This site on the target poses a problem of mixed charge. Acidic residues (Glu30, Glu62, Asp86, Glu106, Glu128, Glu130) sit among basic ones (Arg58, Arg115, Lys125), with the rings of Tyr88 and Tyr126 and the greasy side chain of Ile66 nearby. A binder must pair charges without setting like against like, and still find somewhere to bury nonpolar surface. The target is a DUF4362 domain-containing protein from Bacillales, and the binder is an 86-residue minibinder.

All structures and verdicts here come from computer prediction, not from the bench, so whether any of these designs really binds is unknown.

Target sequence: MKKGFLLILLAIFLSACNPVKDSDLVIEQEEIITNSEKFEAFIENLNNGKEDKIRIVRRTTEGDPIFDTLDYNGENITYTHDNSHDKYADSSKGTQSGTCENIDNEQSENERIYRLSGCSSEIGKYFELEVSD
Starting binder sequence: QPPYPRKSRVRVAPIDPEDLAAARAIRALVNEFFRRNPDRPSPVVRPGSRKEEDGIEPYFLVIEENADALAASLRADGVEAEVEPR

The two are predicted to dock like this:
């Protein structure tokens, strides 16, 4: 009984050290490899005025996660950039948020590039998502 | 509201994916560049990597106005770096 309790506590601590969730949209090497359908659904919902929320995860070369959250409330997008887990981030390390009006896109050679527009601050500078054709 | 600037990737020659010390050293040089140049526009440094034939290629997504100067600084420190064409 006591050994089983200790193993449960250890497993809980190990899970708490991994901030990436199963629901996250994961990008590796500039490709969306997990939950890719969620971005297309978010864009559709945005265009139709329907609430939606997604979180996008990238990893640094060192393996640290960086999170971008898009939270559409039916009128505006709350964008949150979170590099607080990036051990080698500069003095701007932390969580930053702003509101944006839309996501614009443009075709570039063999990929479509998505960017935030109409943001309340320069926070939109952190968001850029490339989707291969 | 002001438009935020376009971004460019500064890419670095591939390194061994298990060579974390090389990755950290390159990252430290990027951070030092911005520390020495505080008058530059607010930096956006989104680190990343791309799988290549001979390793992984680190890159840094930065505000376009900083890309040429960052690449030149890395090259002056002996790092093979270039601004990725758009």
């Amino acid at each position: 009984m006591k050994k089983g309790f200790l193993l449960i506590l250890l497993a809980i601590f190990l899970s708490a050290c991994n901030p990436v969730k199963d629901s996250d949209l994961v990008i590796e090497q500039e490709e969306i490899i997990t939950n890719s359908e969620k971005f297309e659904a978010f864009i559709e919902n945005l265009n139709n005025g329907k609430e939606d929320k997604i979180r996008i995860v990238r990893r640094t070369t060192e393996g640290d996660p960086i999170f971008d959250t898009l939270d559409y409330n039916g009128e505006n997008i709350t964008y949150t950039h979170d590099n607080s887990h990036d051990k080698y981030a500069d003095s701007s390390k932390g969580t930053q948020s702003g509101t944006c009006e839309n996501i614009d896109n443009e075709q570039s050679e063999n990929e479509r590039i998505y960017r935030l527009s109409g943001c309340s601050s320069e926070i939109g500078k952190y968001f850029e998502l490339e989707v291969s054709d | 509201q002001p438009p935020y600037p376009r971004k460019s990737r500064v890419r670095v020659a591939p390194i061994d994916p298990e060579d974390l010390a090389a990755a950290r050293a390159i990252r430290a040089l990027v951070n030092e560049f911005f520390r020495r140049n505080p008058d530059r526009p607010s930096p956006v440094v989104r680190p990343g990597s791309r799988k290549e034939e001979d390793g992984i290629e680190p890159y840094f997504l930065v505000i376009e106005e900083n890309a040429d100067a960052l690449a030149a600084s890395l090259r002056a420190d002996g790092v093979e770096a270039e601004v990725e064409p758009r």

The starting binder is the first reference. A mutant predicted to bind better becomes the new reference; otherwise the reference stays. Each question describes the reference as it then stands.

## Mutant 1: position 59

Q: Binder Tyr59, on a strand, hydrogen-bonds to target Glu30 and packs against it. Before I put tyrosine 59 to phenylalanine on the order sheet, tell me: does it hurt binding to the target?

A: No, it is predicted to help, and the mutant becomes the reference. Phe59 loses the hydrogen bond but still packs on Glu30, and binder Pro43 now packs on target Asp90. Perhaps the hydroxyl was costly to bury for the one bond it made.

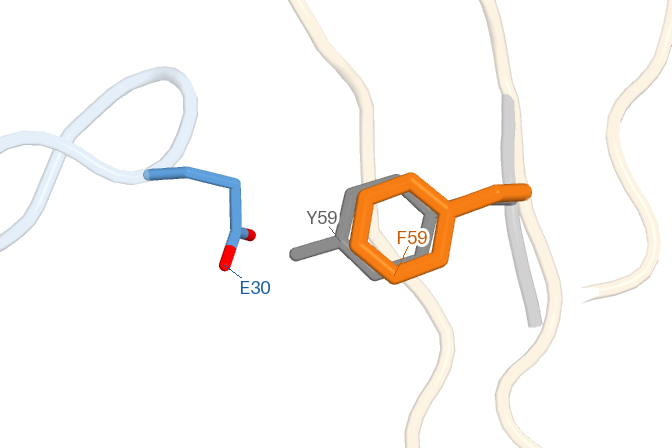
Close-up of tyrosine 59 to phenylalanine beside target Glu30, with the old side chain gray, the new one orange and the target's residue blue. Only one of the repeated predictions is pictured each time, with dashes for its possible hydrogen bonds; the text follows the consensus of the predictions, so the two can differ.

## Mutant 2: positions 7, 24, 31 and 56

Q: Four substitutions arrive together: lysine 7 to tryptophan, arginine 24 to alanine, asparagine 31 to phenylalanine and isoleucine 56 to leucine. Lys7 bonds to the backbone of target Lys125 and forms a salt bridge with Glu128, though it also sits near the like charge of Arg115. Arg24 and Asn31, on the first helix, both hydrogen-bond to Tyr88, and Arg24 packs on it too. Ile56 only grazes Gln29 and Thr61. Judge the variant: does binding to the target drop?

A: Yes, a large drop is predicted, and the reference stays. Trp7 packs on Tyr126 and Glu128, Ala24 keeps only packing on Tyr88, and Phe31 moves to Ala89 and Asp90. The lost polar contacts probably matter, but the four changes cannot be separated.

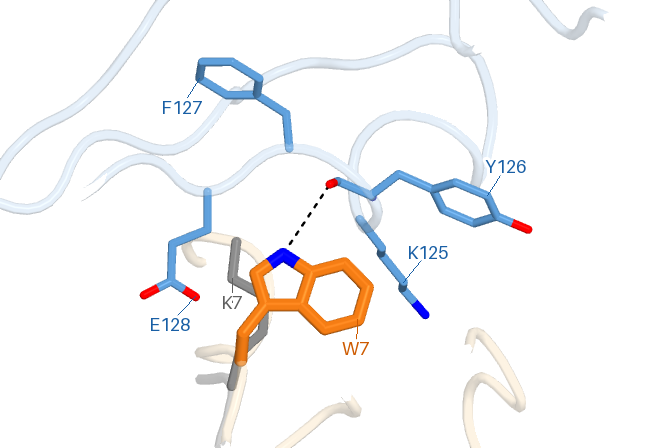
Close-up of lysine 7 to tryptophan near target Lys125, Tyr126, Phe127 and Glu128, with the old binder laid onto the new pose.

## Mutant 3: position 7

Q: Lys7 again, with the same contacts to Lys125 and Glu128 and the same like charge near Arg115. Tell me whether the lysine 7 to glutamine variant gains or loses affinity for the target.

A: It is predicted to gain affinity, and it becomes the reference. Gln7 keeps the hydrogen bond to the backbone of Lys125 but gives up the salt bridge with Glu128. Elsewhere, binder Arg46 loses a salt bridge with Glu130, while Val45 packs on Lys125. A likely reason for the gain is that neutral glutamine no longer places a positive charge near Arg115.

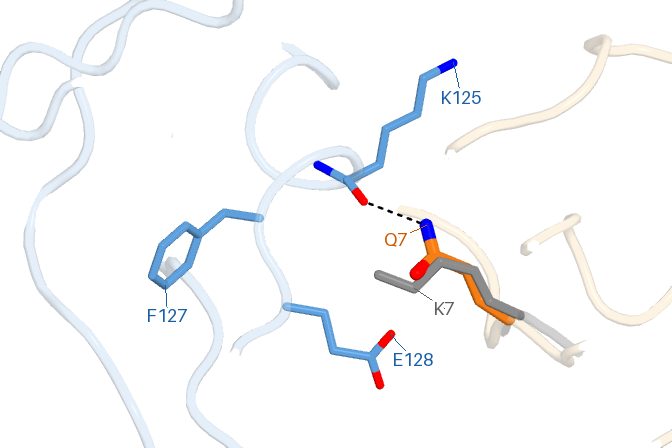
Close-up of lysine 7 to glutamine near target Lys125, Phe127 and Glu128.

## Mutant 4: positions 1, 56 and 86

Q: The substitutions are glutamine 1 to arginine, isoleucine 56 to proline and arginine 86 to methionine. Gln1, at the chain's start, packs on target Gly118 and hydrogen-bonds to the backbone of Gly118 and Cys119. Ile56 packs on Thr61, and Arg86 has no lasting contact. Should I expect the trio to boost binding?

A: No, expect a steep predicted decline; the reference stays. Arg1 finds a salt bridge with Glu101, Pro56 merely brushes Gln29, and Met86 touches nothing steadily. Losing the packing on Thr61 may contribute, but the contacts don't settle which change does the harm.

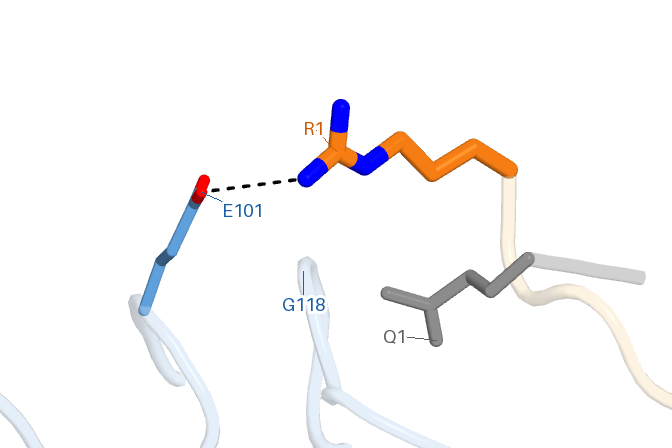
Close-up of glutamine 1 to arginine near target Glu101 and Gly118, with the old binder laid onto the new pose.

## Mutant 5: positions 5, 8 and 63

Q: Here are proline 5 to valine, serine 8 to alanine and isoleucine 63 to valine. None of the three old residues has a steady contact with the target. Before I put this set on the order sheet, tell me: does it hurt binding?

A: No, the prediction is that it helps, and the reference moves on. Val5 pairs backbone to backbone with Lys125 and packs on Lys125 and Tyr126; Val63 also packs on Tyr126. Ala8 still makes no contact. Gln7 now bonds to the backbone of Tyr126 and to Glu128, while Tyr4 shifts its packing to Arg115. Small nonpolar side chains plausibly suit the Tyr126 ring, though the set was tested only as a whole.

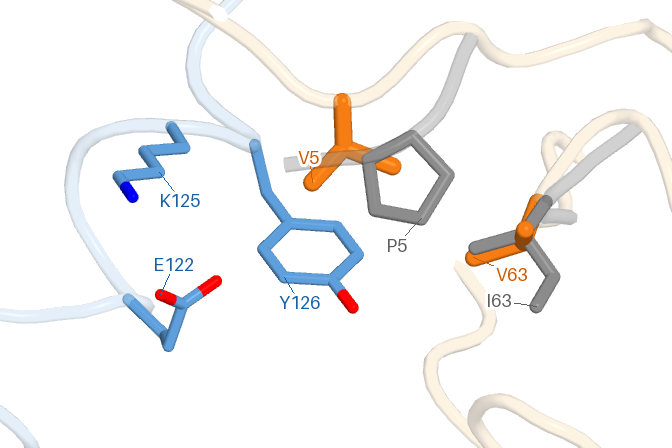
Close-up of proline 5 to valine and isoleucine 63 to valine near target Glu122, Lys125 and Tyr126.

## Mutant 6: positions 4, 42 and 46

Q: Consider tyrosine 4 to phenylalanine, serine 42 to aspartate and arginine 46 to histidine. Tyr4 packs on target Arg115, and Ser42 hydrogen-bonds to Tyr126. Arg46 forms a salt bridge with Glu30 and packs on Arg58 despite the like charge. Judge the variant: does binding to the target drop?

A: Yes, it is predicted to drop, and the reference stays. Phe4 still packs on Arg115, and Asp42 keeps its bond to Tyr126. His46 packs on Tyr126 but no longer pairs with Glu30. That lost charge pairing is a plausible cause, not an isolated one.

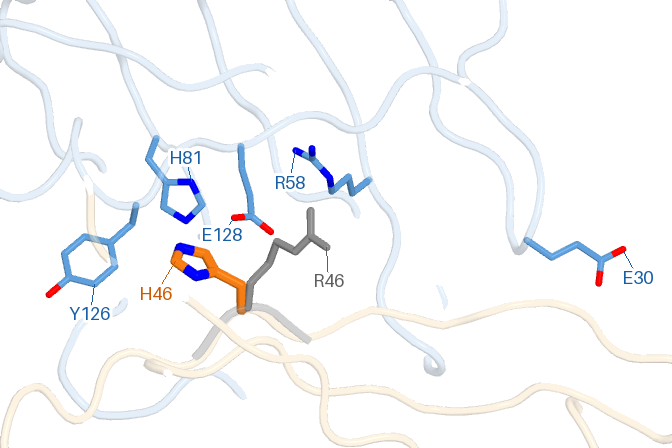
Close-up of arginine 46 to histidine near target Glu30, Arg58, His81, Tyr126 and Glu128.

## Mutant 7: position 4

Q: Tyr4 lies in the loop before the first strand and packs on target Arg115. Tell me whether the tyrosine 4 to arginine variant gains or loses affinity.

A: It is predicted to lose a great deal of affinity, so the reference stays. Arg4 has no steady contact, and Val5 loses its backbone pairing with Lys125. Arg46 swaps its salt bridge with Glu30 for contacts with Tyr79, His81 and Tyr126. Arg115 probably repels a second arginine where it had accepted a ring.

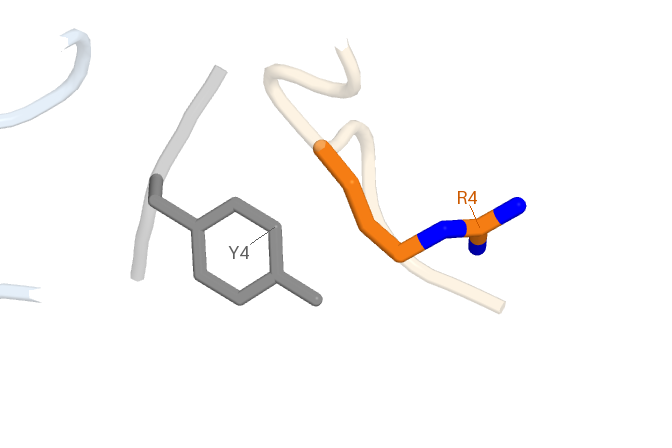
Close-up of tyrosine 4 to arginine, with the old binder laid onto the new pose and no target residue close enough to be drawn.

## Mutant 8: position 7

Q: Gln7 now hydrogen-bonds to the backbone of Tyr126 and to Glu128, and packs on Tyr126. Should I expect glutamine 7 to tyrosine to boost binding?

A: No, expect a large predicted decline, with the reference unchanged. Tyr7 packs on Glu128 but makes neither hydrogen bond. The bulky ring seems a poor replacement for glutamine's compact polar group.

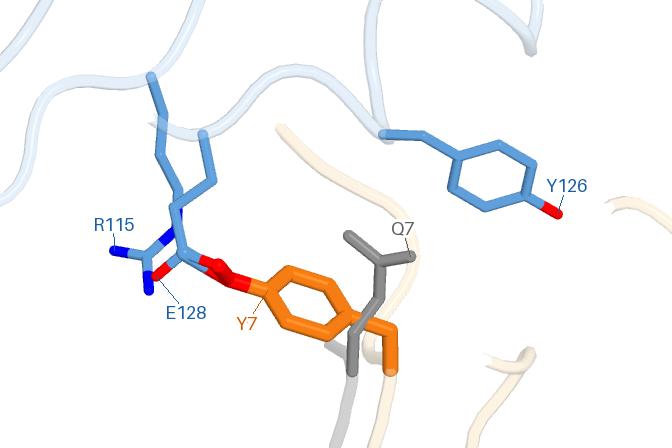
Close-up of glutamine 7 to tyrosine near target Arg115, Tyr126 and Glu128.

## Mutant 9: positions 7, 46 and 48

Q: Three substitutions: glutamine 7 to leucine, arginine 46 to phenylalanine and glycine 48 to proline. Gln7 has the contacts just described, Arg46 pairs with Glu30 and packs on Arg58, and Gly48 makes a hydrogen bond to Thr61 through its own backbone. Before I put this on the order sheet, tell me: does it hurt binding?

A: Yes, binding is predicted to suffer badly, and the reference stays. The binder shifts on the target. Leu7 only packs on Tyr126 and Glu128, Phe46 grazes Arg59, and Pro48 brushes Gln29. Polar contacts vanish at all three positions, which may explain the result without saying which loss weighs most.

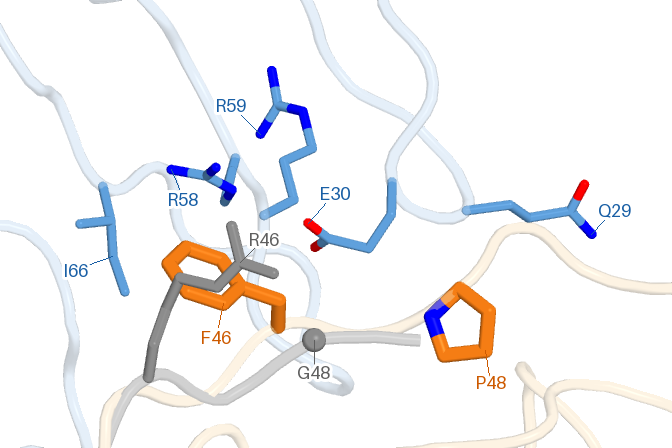
Close-up of arginine 46 to phenylalanine and glycine 48 to proline near target Gln29, Glu30, Arg58, Arg59 and Ile66, with the old binder laid onto the new pose.

## Mutant 10: position 49

Q: Ser49, on the second strand, lightly touches target Gln29, Glu30 and Thr61. Judge the serine 49 to arginine variant: does binding drop?

A: No, it is predicted to hold steady, and the reference is kept. Arg49 packs on Thr61, as does binder Phe60, but Gln7 loses its bond to Glu128. Gains and losses may simply cancel.

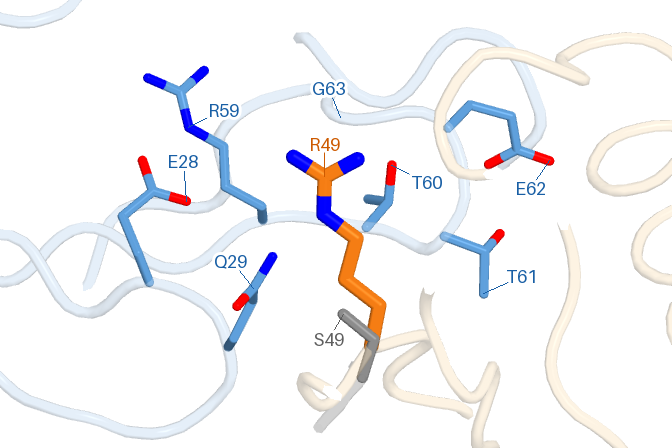
Close-up of serine 49 to arginine near target Glu28, Gln29, Arg59, Thr60, Thr61, Glu62 and Gly63.

## Mutant 11: position 27

Q: Arg27, on the first helix, forms salt bridges with target Glu62 and Asp86 and packs on Tyr88. Tell me whether arginine 27 to isoleucine gains or loses affinity.

A: It loses affinity, and heavily, by prediction; the reference stays. Ile27 makes only slight contact with Thr61, Glu62 and Tyr88. New salt bridges from binder Arg9, Arg46 and Arg86 don't rescue it. An uncharged side chain likely leaves two acids without their partner.

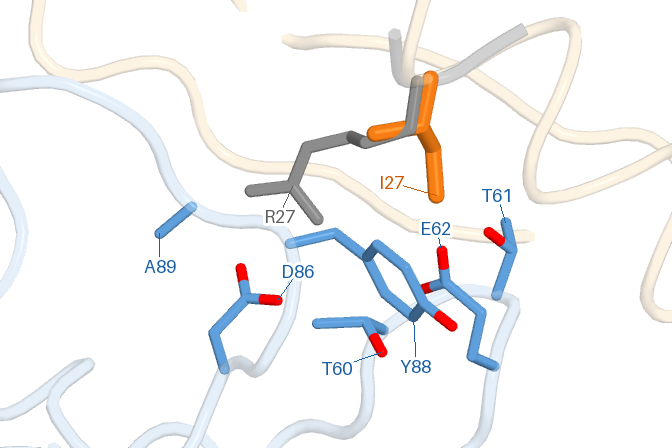
Close-up of arginine 27 to isoleucine near target Thr60, Thr61, Glu62, Asp86, Tyr88 and Ala89.

## Mutant 12: position 7

Q: Gln7 still bonds to the backbone of Tyr126 and to Glu128, and packs on Tyr126. Should I expect glutamine 7 to isoleucine to boost binding?

A: No, expect another large predicted decline; the reference stands. Ile7 keeps the packing on Tyr126 but cannot hydrogen-bond through its side chain. Val5 also loses its backbone pairing with Lys125, and Ser42 its bond to Tyr126. Nonpolar contact alone seems insufficient here.

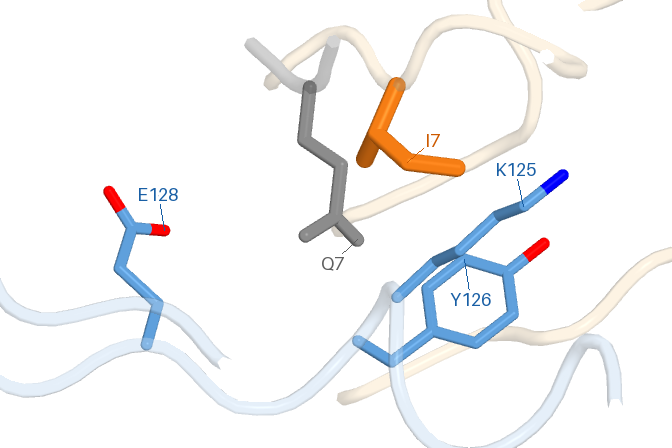
Close-up of glutamine 7 to isoleucine near target Lys125, Tyr126 and Glu128.

## Mutant 13: position 41

Q: Pro41, in the loop before the second strand, has no steady contact with the target. Before I put proline 41 to arginine on the order sheet, tell me: does it hurt binding?

A: No, it is predicted to help, and it becomes the reference. Arg41 itself only skims Ser91. Its neighbors change more: Pro43 makes a backbone hydrogen bond to Gln96 and packs on Tyr126, and Val44 packs on His81, while Ser42 loses its bond to Tyr126. The benefit may come through this loop, but the contacts don't show how.

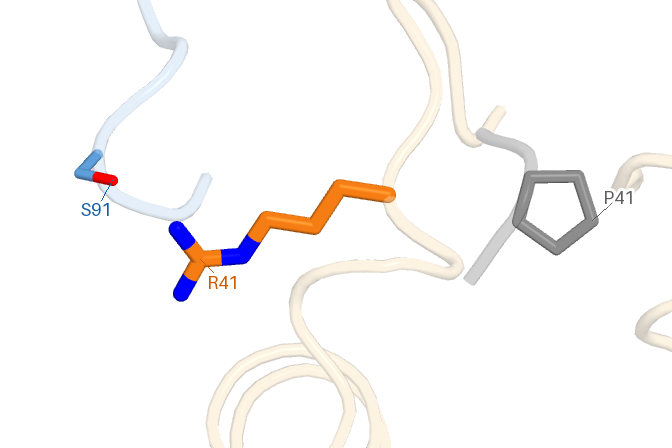
Close-up of proline 41 to arginine near target Ser91, with the old binder laid onto the new pose.

## Mutant 14: positions 44, 52, 64 and 85

Q: The set is valine 44 to isoleucine, glutamate 52 to arginine, glutamate 64 to alanine and proline 85 to glutamate. Val44 packs on target His81 and Tyr126; the other three make no steady contact. Judge the variant: does binding drop?

A: No, it is predicted to climb, and the reference is updated. Ile44 packs on the same two residues, and the other new side chains still touch nothing steadily. Pro43 adds packing on Ile123, and Arg50 on Glu30. Isoleucine's slightly larger nonpolar surface may help, but no single change can be credited.

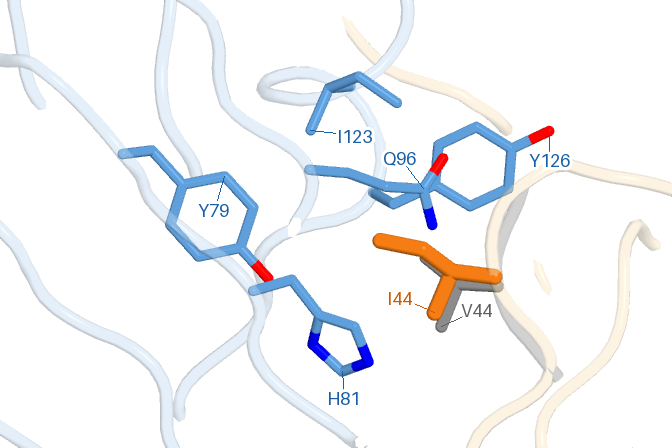
Close-up of valine 44 to isoleucine near target Tyr79, His81, Gln96, Ile123 and Tyr126.

## Mutant 15: position 4

Q: Tyr4 packs on target Arg115. Tell me whether tyrosine 4 to tryptophan gains or loses affinity.

A: Neither; predicted affinity is essentially unchanged, and the reference stays. Trp4 packs on Arg115 just as tyrosine does, so one aromatic ring seems to serve as well as the other.

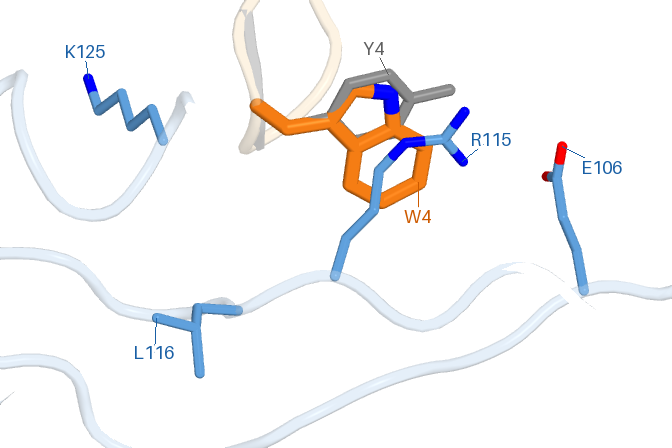
Close-up of tyrosine 4 to tryptophan near target Glu106, Arg115, Leu116 and Lys125.

## Mutant 16: position 4

Q: The same Tyr4, the same packing on Arg115. Should I expect tyrosine 4 to histidine to boost binding?

A: No, expect no real change in the prediction; the reference is retained. His4 packs on Arg115 and adds a hydrogen bond to the backbone of Leu116. That extra bond brings no visible benefit, and the contacts don't say why.

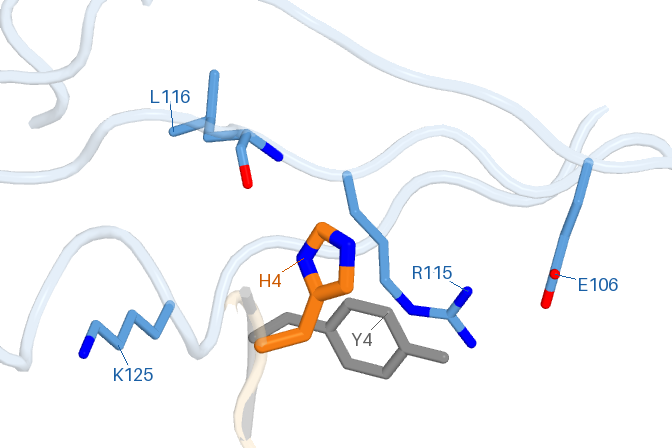
Close-up of tyrosine 4 to histidine near target Glu106, Arg115, Leu116 and Lys125.

## The final design and what this target wants

The best design overall is mutant 14, which carries every substitution accepted along the way. It is predicted to bind far better than the starting binder.

Final binder sequence: QPPYVRQARVRVAPIDPEDLAAARAIRALVNEFFRRNPDRRSPIVRPGSRKREDGIEPFFLVVAENADALAASLRADGVEAEVEER

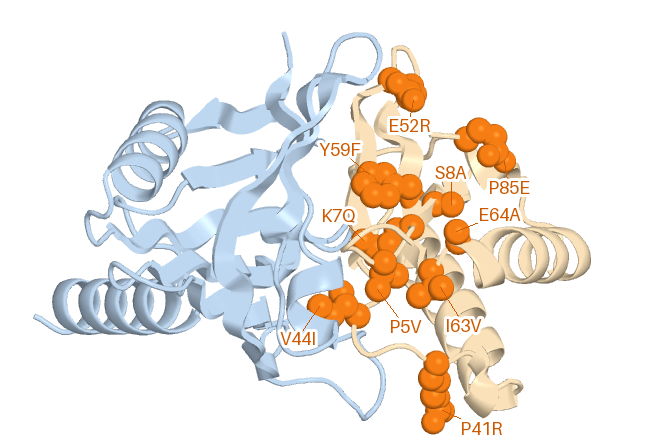
The whole final complex, with the target pale blue, the binder pale orange and the side chains that differ from the start shown as orange spheres.

The predictions favor a binder that answers this site's charges precisely. Position 27 wants arginine, facing Glu62, Asp86 and Tyr88; isoleucine there is costly. Position 7 wants glutamine, a neutral side chain that can hydrogen-bond to the target's backbone around Lys125 and Tyr126. Tyrosine and isoleucine fail there on their own, and tryptophan and leucine appear only in mixed sets that also fail.

Position 4 wants an aromatic ring against Arg115. Tyrosine, tryptophan and histidine look equivalent, while arginine is to be avoided. Position 59 favors phenylalanine over tyrosine against Glu30.

Around Tyr126, nonpolar side chains at positions 5, 44 and 63 appear in favored designs, though always alongside other changes. Arginine at 46 and glycine at 48 look worth keeping, but their replacements were also tested only in company. Position 49 tolerates arginine without gain, and arginine at 41 is favored for reasons the contacts leave open.

Above all, avoid trading a polar partner for grease at positions 7 and 27.